# Editing an antibody against a YhbY family RNA-binding protein

The target was a YhbY family RNA-binding protein from a Candidatus Bathyarchaeota archaeon.

Target sequence, possibly a single domain: MRGGQKISDVKGEGPSKKKFRRLSERSASAKPKIWVGKAGLTDEFITQLKKQLKVDKLVKVKVQKSFASVHGMNEITGAAAAATGAYVIDVRGRTFTLYREKDDVSETS

Starting antibody Fv, with heavy (H:) and light (L:) chains each numbered sequentially: VH: EVQLVESGGGVVQPGRSLRLSCAASGFTLSDVTTHWVRQAPGRGLEWVAVIWLDESYKHYVDSVKGRFTISRDNSKNTLYLQMNSLRAEDTAVYFCASNPLYRGNILVYWGQGTLVTVSS VL: DIQMTQSPSSLSASVGDRVTITCRASQSVIGSLNWYQQKPGKAPNLLIFATDRLVSGVPSRFSGSGSGTEFTLTISSLQPEDFAAYYCLQVLIIPWTFGQGTRLEIK

Structure prediction before any mutation:
Amino acid sequence: MRGGQKISDVKGEGPSKKKFRRLSERSASAKPKIWVGKAGLTDEFITQLKKQLKVDKLVKVKVQKSFASVHGMNEITGAAAAATGAYVIDVRGRTFTLYREKDDVSETS
Amino acid sequence: EVQLVESGGGVVQPGRSLRLSCAASGFTLSDVTTHWVRQAPGRGLEWVAVIWLDESYKHYVDSVKGRFTISRDNSKNTLYLQMNSLRAEDTAVYFCASNPLYRGNILVYWGQGTLVTVSS
Amino acid sequence: DIQMTQSPSSLSASVGDRVTITCRASQSVIGSLNWYQQKPGKAPNLLIFATDRLVSGVPSRFSGSGSGTEFTLTISSLQPEDFAAYYCLQVLIIPWTFGQGTRLEIK
């Protein structure tokens, strides 16, 4: 089983080693909040995922078997993280968990 | 301190081979995806190849498929690009760059590049 | 493969100007779009990732926007150090593809 990967800090703000460990532990017990269906990573799905990340900060995503069987979970997770700018906390089975620190300043009208 | 240092560039004739190296320090190459990106003189950037944490996952831009091979030696923490059957259009500065997976597909750390010149 | 078309290919501007650079993708990249700055003889520097996420330490005069197939990089008030080449990069589908670049020059 592959949990959160050992990760060097990206330039700027990112979870500390201690925070990453706590987030990984929370991810292990969390239930999926949002699902990737057969249509995959659509613009509409990414919009919904960004919205959920701003609210919950830590979001576990389940991937439908039909989509995961065509695409690898690492590819799917990487694409979702790239589209949202969120941190990857965990990839486990057909789930992945993303984390976004709150961005109060950029939450505007 | 994170550092990537490319080496192995030079002047070669068409049809010859070169092997580029990219030595990493401050992090472990097997924990990240690592890429080669090139830039012809006076031209734009071109993505060339990637190797994943699992060395069996490799991909290349079409123009180099079958001629270039990306590889990694974990004991030396070094990335390689074996370039065979070189052509004039392969002339470029070659950069290695790393993508820490926890942020998806971001090329954050870059070397300074090594120049490969393919000419008669 | 996804083609990235960047415009303009070059641009002359004065310090203090507002500058906009556009990238258009041949198909949706779902916001998996990064912006790089490159100064002569140097490696590229990441400015913006995920369309609009500013890298820590990058000045707030830089911003990104867009969705689907069309993306913009904006510099709100151009500074002397901003004269450089700029590239977008789609990171959704291998092979990753850069725009052809925009050379931003002092007028």

Every structure and binding outcome here was computed, not measured.

## Round 1: H:L101P/L:I30T

This pair was predicted to improve binding. In CDR-L1, L:I30 had rested against the target's L41, I46 and A83, whereas the smaller, more polar threonine met T42. In CDR-H3, H:L101 had only grazed Q5 and V88, and proline made no lasting contact.

The antibody resettled, bringing H:Y102 against F20, H:N105 against G78 and H:Y57 into a hydrogen bond with E75, while contacts with A82 and T84 lapsed. Proline restricts a backbone and may have helped shape the loop, but neither edit was tested alone. The pair became the template for further edits.

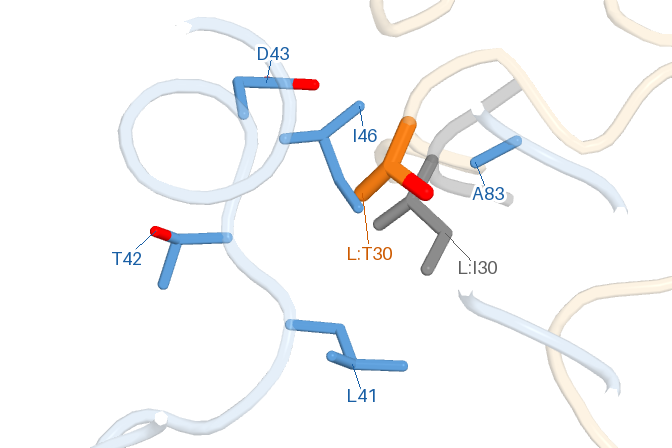
L:I30T near L41, T42, I46 and A83, with the old side chain gray, the new one orange and target residues blue. Each close-up shows one of several predicted models, with close polar atoms joined by dashes; a bond that most other predictions lack is treated as absent in the text.

## Round 2: H:N105F/L:L92F

Predicted binding stayed about level. H:F105 extended the CDR-H3 asparagine's contact with G78 to A79. In CDR-L3, where leucine had only brushed L41 and A79, L:F92 settled against L41. L:T30 lost T42, however, and the added hydrophobic contact brought no net benefit. Neither edit was kept.

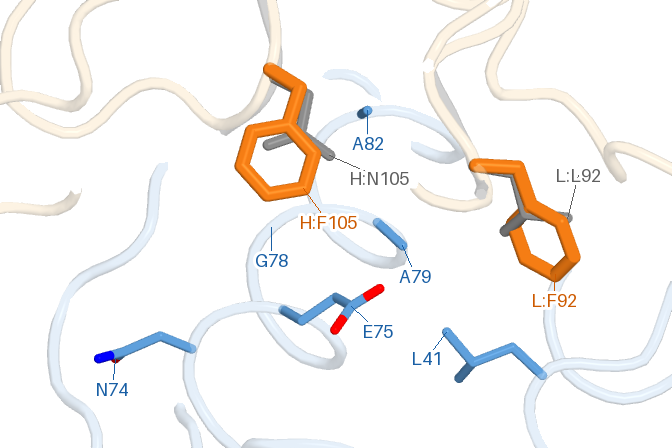
H:N105F/L:L92F beside target residues L41, G78, A79 and A82.

## Round 3: H:R103H/L:S28H

These edits were predicted to impair binding severely. H:R103 had hydrogen-bonded to Y87 and the G85 backbone, but the shorter histidine only leaned on Y87. In CDR-L1, L:S28 had hydrogen-bonded to D43, which its replacement hardly reached.

New contacts elsewhere with N74, E75 and A83 did not compensate. Losing hydrogen bonds in separate loops is a plausible cause, though each edit's share is unknown. The template stood.

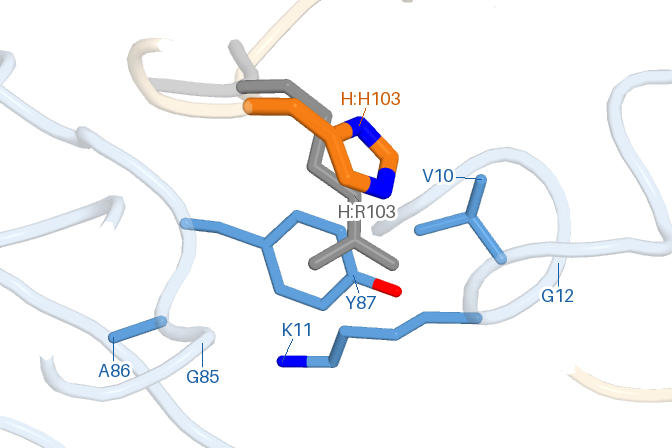
H:R103H with target residues G85, A86 and Y87.

## Round 4: H:T33N/H:N99D/L:L92F

The predictions showed improved binding for this trio. L:F92 lay against both L41 and A79, a nonpolar patch that suits an aromatic ring and that leucine had scarcely touched. H:33 in CDR-H1 and H:99 in CDR-H3 had no stable target contact before or after.

As the antibody moved, H:Y102 leaned on Y87, and H:N105 and L:S32 regained A82. The H:Y57 bond to E75 and the L:T30 contact with T42 disappeared. Since L:L92F had brought no gain with a different partner in round 2, the heavy-chain edits may have helped indirectly. All three were carried forward.

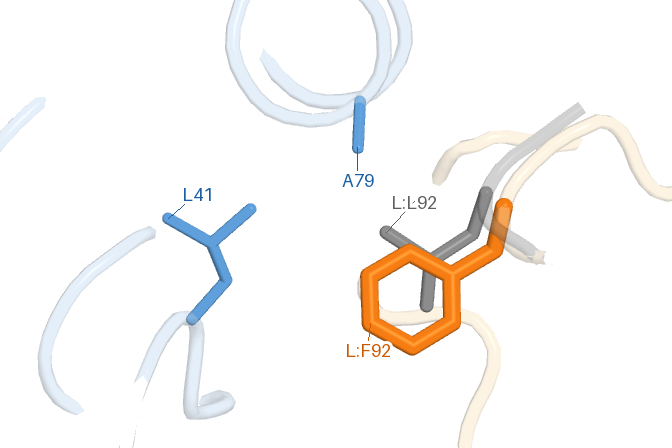
L:L92F alongside target residues L41 and A79.

## Round 5: H:Y102W/H:R103I/L:V91F

Binding was predicted to be heavily impaired, and the antibody could no longer be placed reliably. In the template, H:Y102 had touched I7 and Y87 and hydrogen-bonded to the backbones of I7 and V88. H:R103 had rested on Y87 and formed a salt bridge with E13, while L:V91 in CDR-L3 sat just within reach of A82.

Isoleucine cannot make that salt bridge, and the larger rings may have crowded the interface, but the uncertain structure could not identify a cause. The edits were dropped.

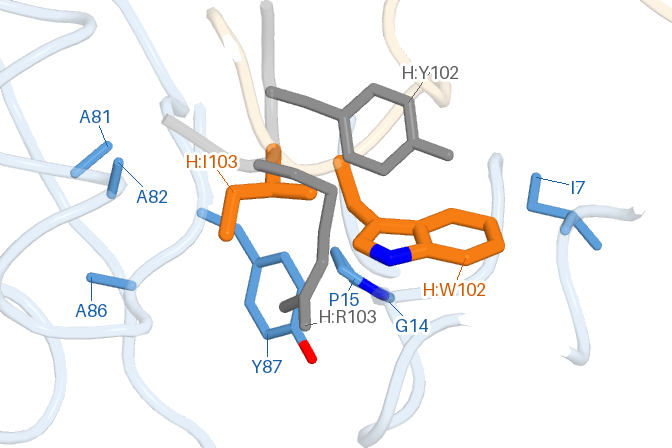
H:Y102W/H:R103I near target residues I7, A82 and Y87.

## Round 6: L:S32M/L:R53Y

This pair was predicted to impair binding sharply and left the complex's arrangement uncertain. L:S32 in CDR-L1 had sat against A82, hydrogen-bonding to the backbones of A79 and A83. So close to the helix, there may have been no room for methionine.

In CDR-L2, L:R53 had formed a salt bridge with the target's D103 while lying near the like-charged R100. Tyrosine would remove both the attraction and the repulsion. Either edit could have done the damage, and the template was retained.

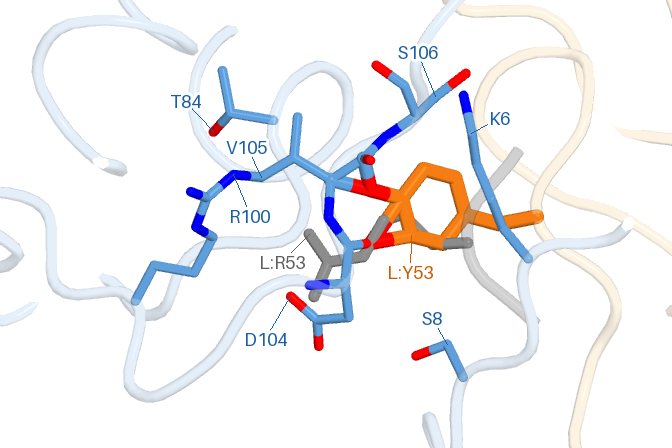
L:R53Y near target residues T84, R100 and D104.

## Round 7: H:Y109V/L:F92W

Here the edits were predicted to impair binding greatly. H:Y109, at the end of CDR-H3, had lain against D9, and valine lost that contact. L:W92 still covered L41 and A79, but the antibody shifted and L:S32 lost its hydrogen bond to the A79 backbone. The bulkier ring may have disturbed the fit against the helix, though the heavy-chain edit could also have contributed. Both were discarded.

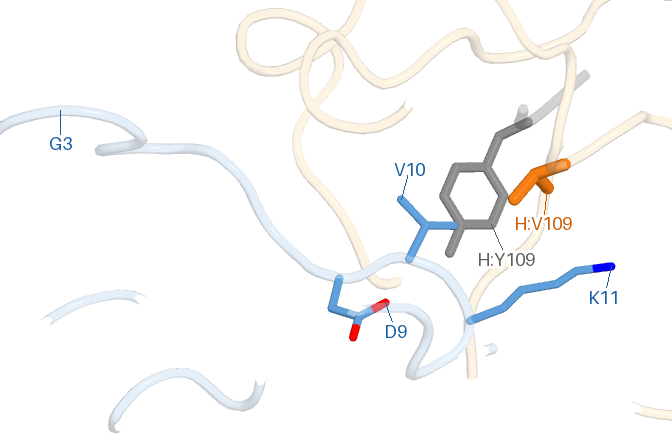
H:Y109V near target residues D9, V10 and K11.

## Round 8: H:R103M/H:G104R

The predicted effect on binding was negligible. H:M103 gave up the E13 salt bridge but kept Y87 and added G85. H:G104 had skimmed G78, A81 and A82, whereas arginine reached across G78 and V88.

With the antibody repositioned, H:P100 met V10, H:V108 met K11 and H:Y109 hydrogen-bonded to the K11 backbone. These gains may have offset the lost salt bridge, and a charge at H:103 appeared dispensable in this combination. The template did not change.

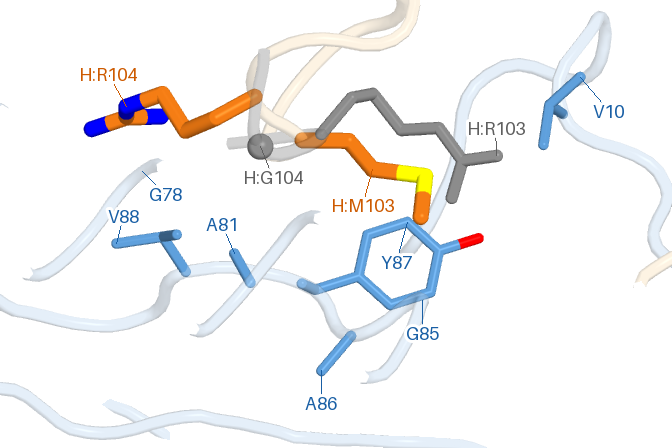
H:R103M/H:G104R among target residues G78, G85, Y87 and V88.

## Round 9: H:Y109F/L:F92Y

Moving a hydroxyl in this way was predicted to impair binding. L:Y92 kept L41 and A79 and even added a hydrogen bond to the L41 backbone. H:F109 lost the D9 contact, and the antibody shifted.

As in round 7, losing D9 coincided with enlarging L:92, so the two effects could not be separated. The extra hydrogen bond was not enough, and the pair was set aside.

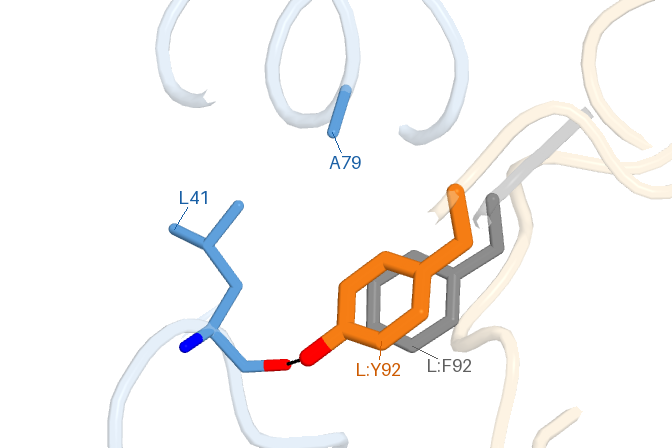
L:F92Y next to target residues L41 and A79.

## Round 10: L:L54G/L:S56T

Predicted binding changed little with these CDR-L2 edits. Glycine removed the faint contact between L:L54 and E13. L:T56 preserved serine's backbone-mediated hydrogen bond with E13 and made a side-chain bond to it, as its hydroxyl allows. A shift also brought L:R53 against G85. This edge of the interface seemed tolerant, but neither edit was adopted.

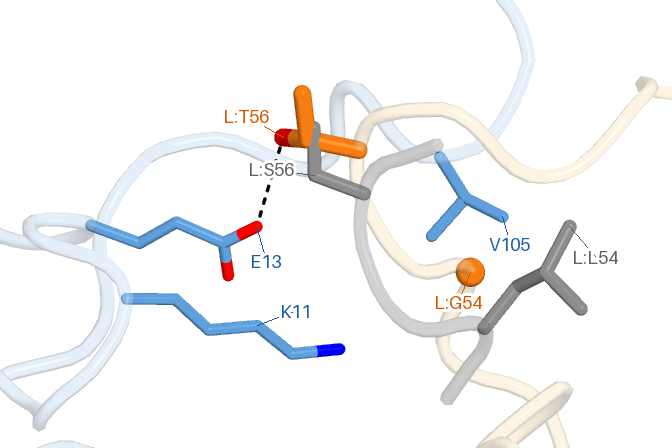
L:L54G/L:S56T near target residues K11, E13 and V105.

## Round 11: H:Y102L/H:V108I

This CDR-H3 pair left predicted binding essentially unchanged. H:L102 lost tyrosine's contact and hydrogen bond with I7, but touched D9, F20 and Y87 and kept the backbone-to-backbone bond with V88. H:I108 reached D9 as the antibody shifted, where valine had only brushed V10.

The V88 bond needs no particular side chain, which may explain why a hydrophobic substitute was tolerated. The template remained in place.

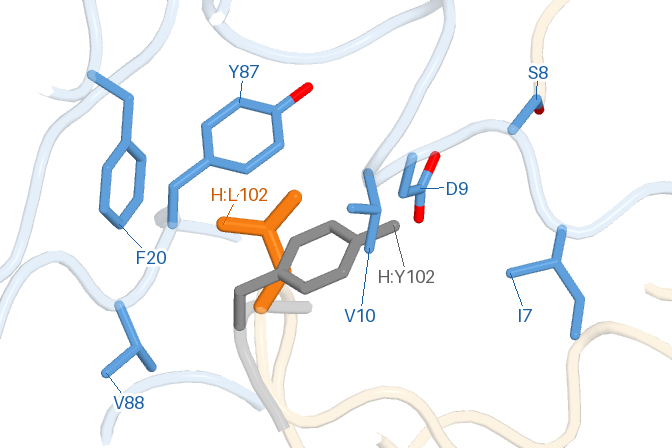
H:Y102L among target residues I7, D9, F20, Y87 and V88.

## Round 12: H:T34M/L:S32A

Together these were predicted to improve binding. L:A32 gave up serine's hydrogen bonds to the A79 and A83 backbones and nestled against A82 and A83 as the antibody adjusted. A methyl group suits this alanine-rich helix face, and burying it costs less than stripping water from a hydroxyl. That reading also fits the crowding suspected with methionine in round 6.

H:34 in CDR-H1 made no lasting target contact as either residue, but may have acted through the antibody's own structure, so credit cannot be assigned. Both edits entered the template.

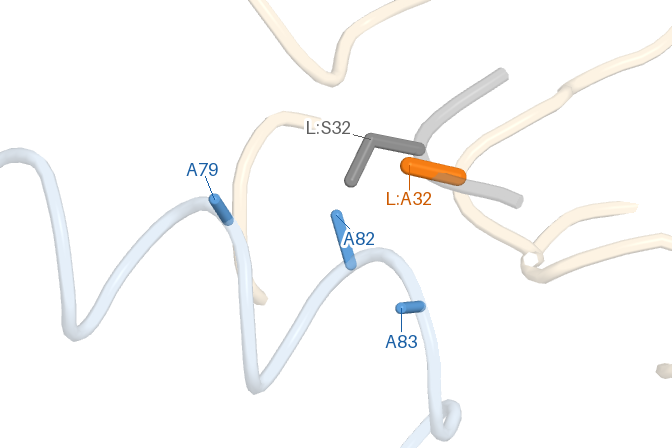
L:S32A facing target residues A79, A82 and A83.

## Round 13: H:Y102H/H:Y109T

No appreciable change in binding was predicted. H:H102 retained Y87 and the V88 backbone bond but lost I7 and F20, while L:R53 picked up D104. H:Y109 had no stable target contact in this template, and neither did threonine. The result again suggested that the backbone at H:102 mattered more than the precise side chain. Neither edit was retained.

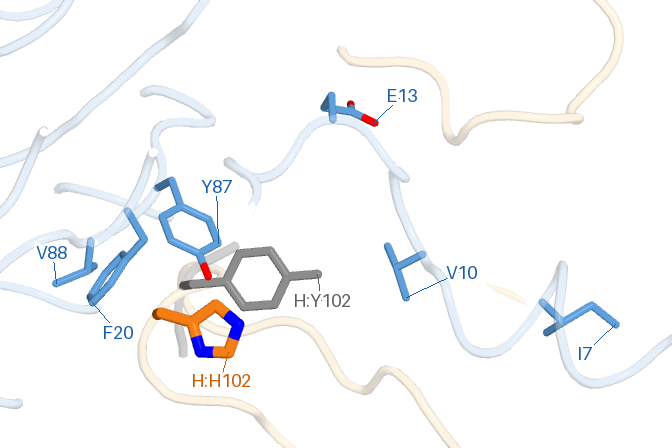
H:Y102H with target residues I7, F20, Y87 and V88.

## Round 14: H:Y109F/L:L54Y

Predicted binding held steady. H:109 stayed clear of the target, and tyrosine in CDR-L2 lost the glancing contact of L:L54 with V105. The antibody moved, but neither ring found a partner. H:Y109F was thus tolerated here, although the different template and companion edit left round 9 unresolved. The pair was not kept.

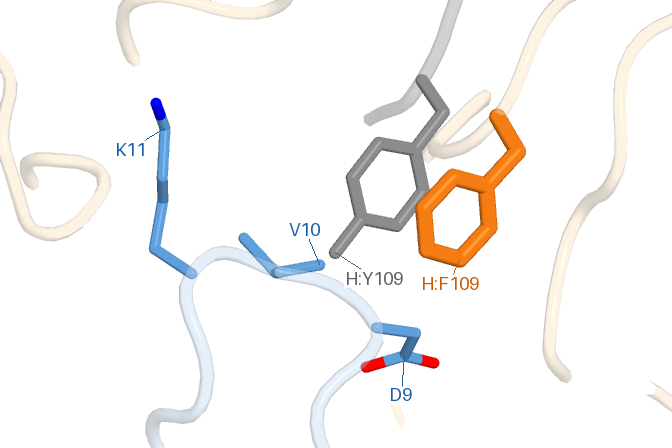
H:Y109F near target residues D9, V10 and K11.

## Round 15: H:L53I/H:Y102L/L:G31R

The trio was predicted neither to improve nor to impair binding appreciably. H:53 in CDR-H2 remained out of contact. H:L102 again traded I7 for D9 while holding F20, Y87 and the V88 bond.

In CDR-L1, L:G31 had grazed A82 and A83. Arginine pressed against A83 and K50, putting positive charges together. Elsewhere H:D31 met R2 and L:R53 met E107, but L:D52 also approached the like-charged E107. Added contact and repulsion may have cancelled out, and the template stayed.

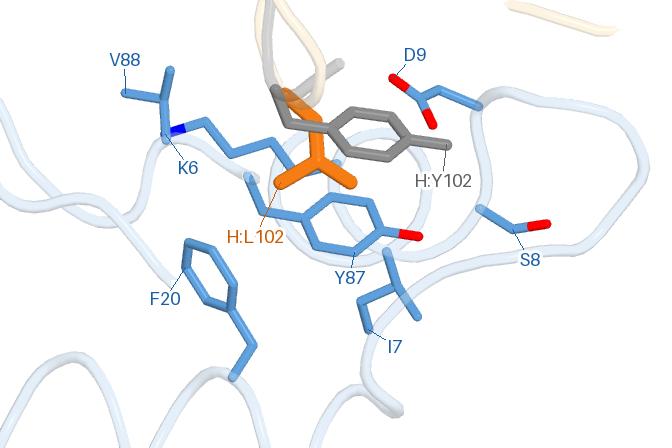
H:Y102L beside target residues I7, D9, F20, Y87 and V88.

## Round 16: H:L53R/H:Y109R

These arginines made little difference to predicted binding. Neither original residue had held a target contact. H:R53 just reached Q5, H:R109 found no steady partner, and H:Y102 gained a contact with S8. With no salt bridge formed, the new charges apparently had little to offer, and they were left out.

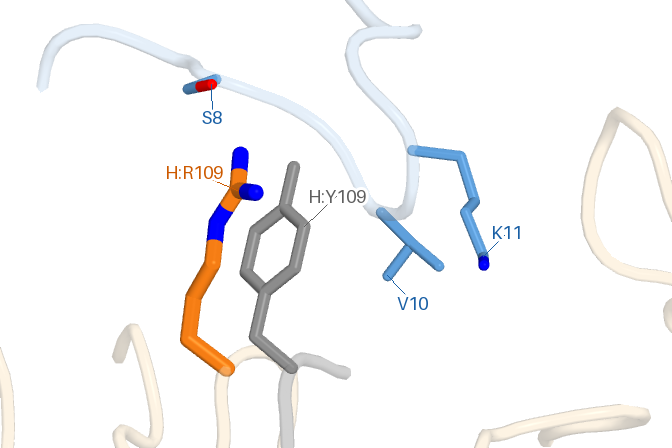
H:Y109R near target residues S8, V10 and K11.

## Round 17: H:N33Q/L:V91I

Lengthening these side chains was predicted to impair binding. H:Q33, like asparagine, made no stable target contact. L:I91 pressed against A82, which valine had only skimmed, while the antibody shifted and H:N105 lost its own contact with A82. Isoleucine may have displaced that neighbour, though an indirect effect of glutamine remains possible. Both edits were rejected.

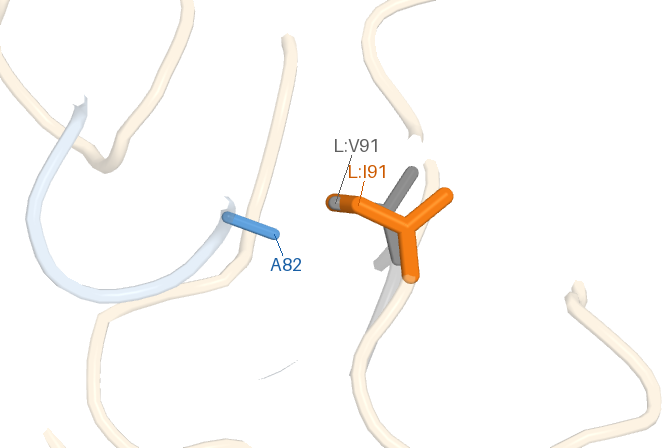
L:V91I beside target residue A82.

## The resulting design

The round 12 template was the best overall, carrying H:T33N/H:T34M/H:N99D/H:L101P and L:I30T/L:S32A/L:L92F. It was predicted to bind far better than the starting antibody, with a confidently modelled interface.

Its sequence: VH: EVQLVESGGGVVQPGRSLRLSCAASGFTLSDVNMHWVRQAPGRGLEWVAVIWLDESYKHYVDSVKGRFTISRDNSKNTLYLQMNSLRAEDTAVYFCASDPPYRGNILVYWGQGTLVTVSS VL: DIQMTQSPSSLSASVGDRVTITCRASQSVTGALNWYQQKPGKAPNLLIFATDRLVSGVPSRFSGSGSGTEFTLTISSLQPEDFAAYYCLQVFIIPWTFGQGTRLEIK

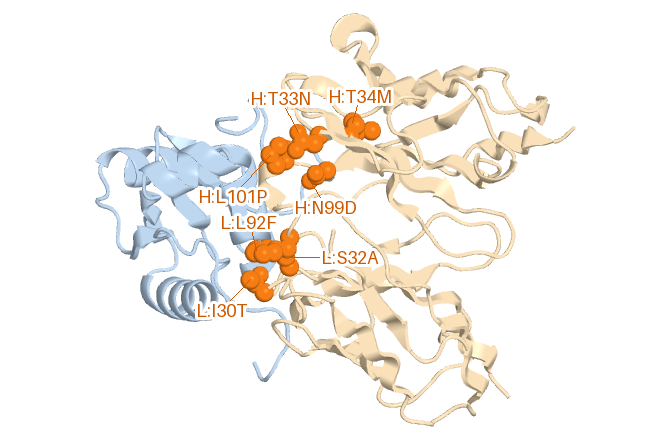
The whole final complex, with the target pale blue, the antibody pale orange and side chains that differ from the start as orange spheres.

## What this target wants

The predictions favored a close fit along the target's alanine-rich helix. Small, nonpolar L:A32 sat against A82 and A83, L:F92 covered A79 and nearby L41, and H:N105 touched G78 and A82 while hydrogen-bonding to the G78 backbone. H:W52 covered N74 and E75, and L:T30 met I46.

At the neighbouring strand, they favored a backbone hydrogen bond from H:102 to V88, with a side chain against Y87. Tyrosine also reached I7 and F20, but leucine and histidine were tolerated. H:103 suited a long, flexible side chain, arginine or methionine, beside Y87. Around the edges, the best design kept hydrogen bonds from L:S28 to D43 and from L:R53 to the G85 backbone, with L:F49 against G85 and H:V108 against V10.

The predictions argued against extra bulk at L:32, L:91 and beyond phenylalanine at L:92, and against giving up the L:S28 and H:R103 hydrogen bonds together. Each warning came from combined edits, so none convicts a single substitution. Peripheral changes generally achieved little, and extra contacts alone did not ensure better predicted binding.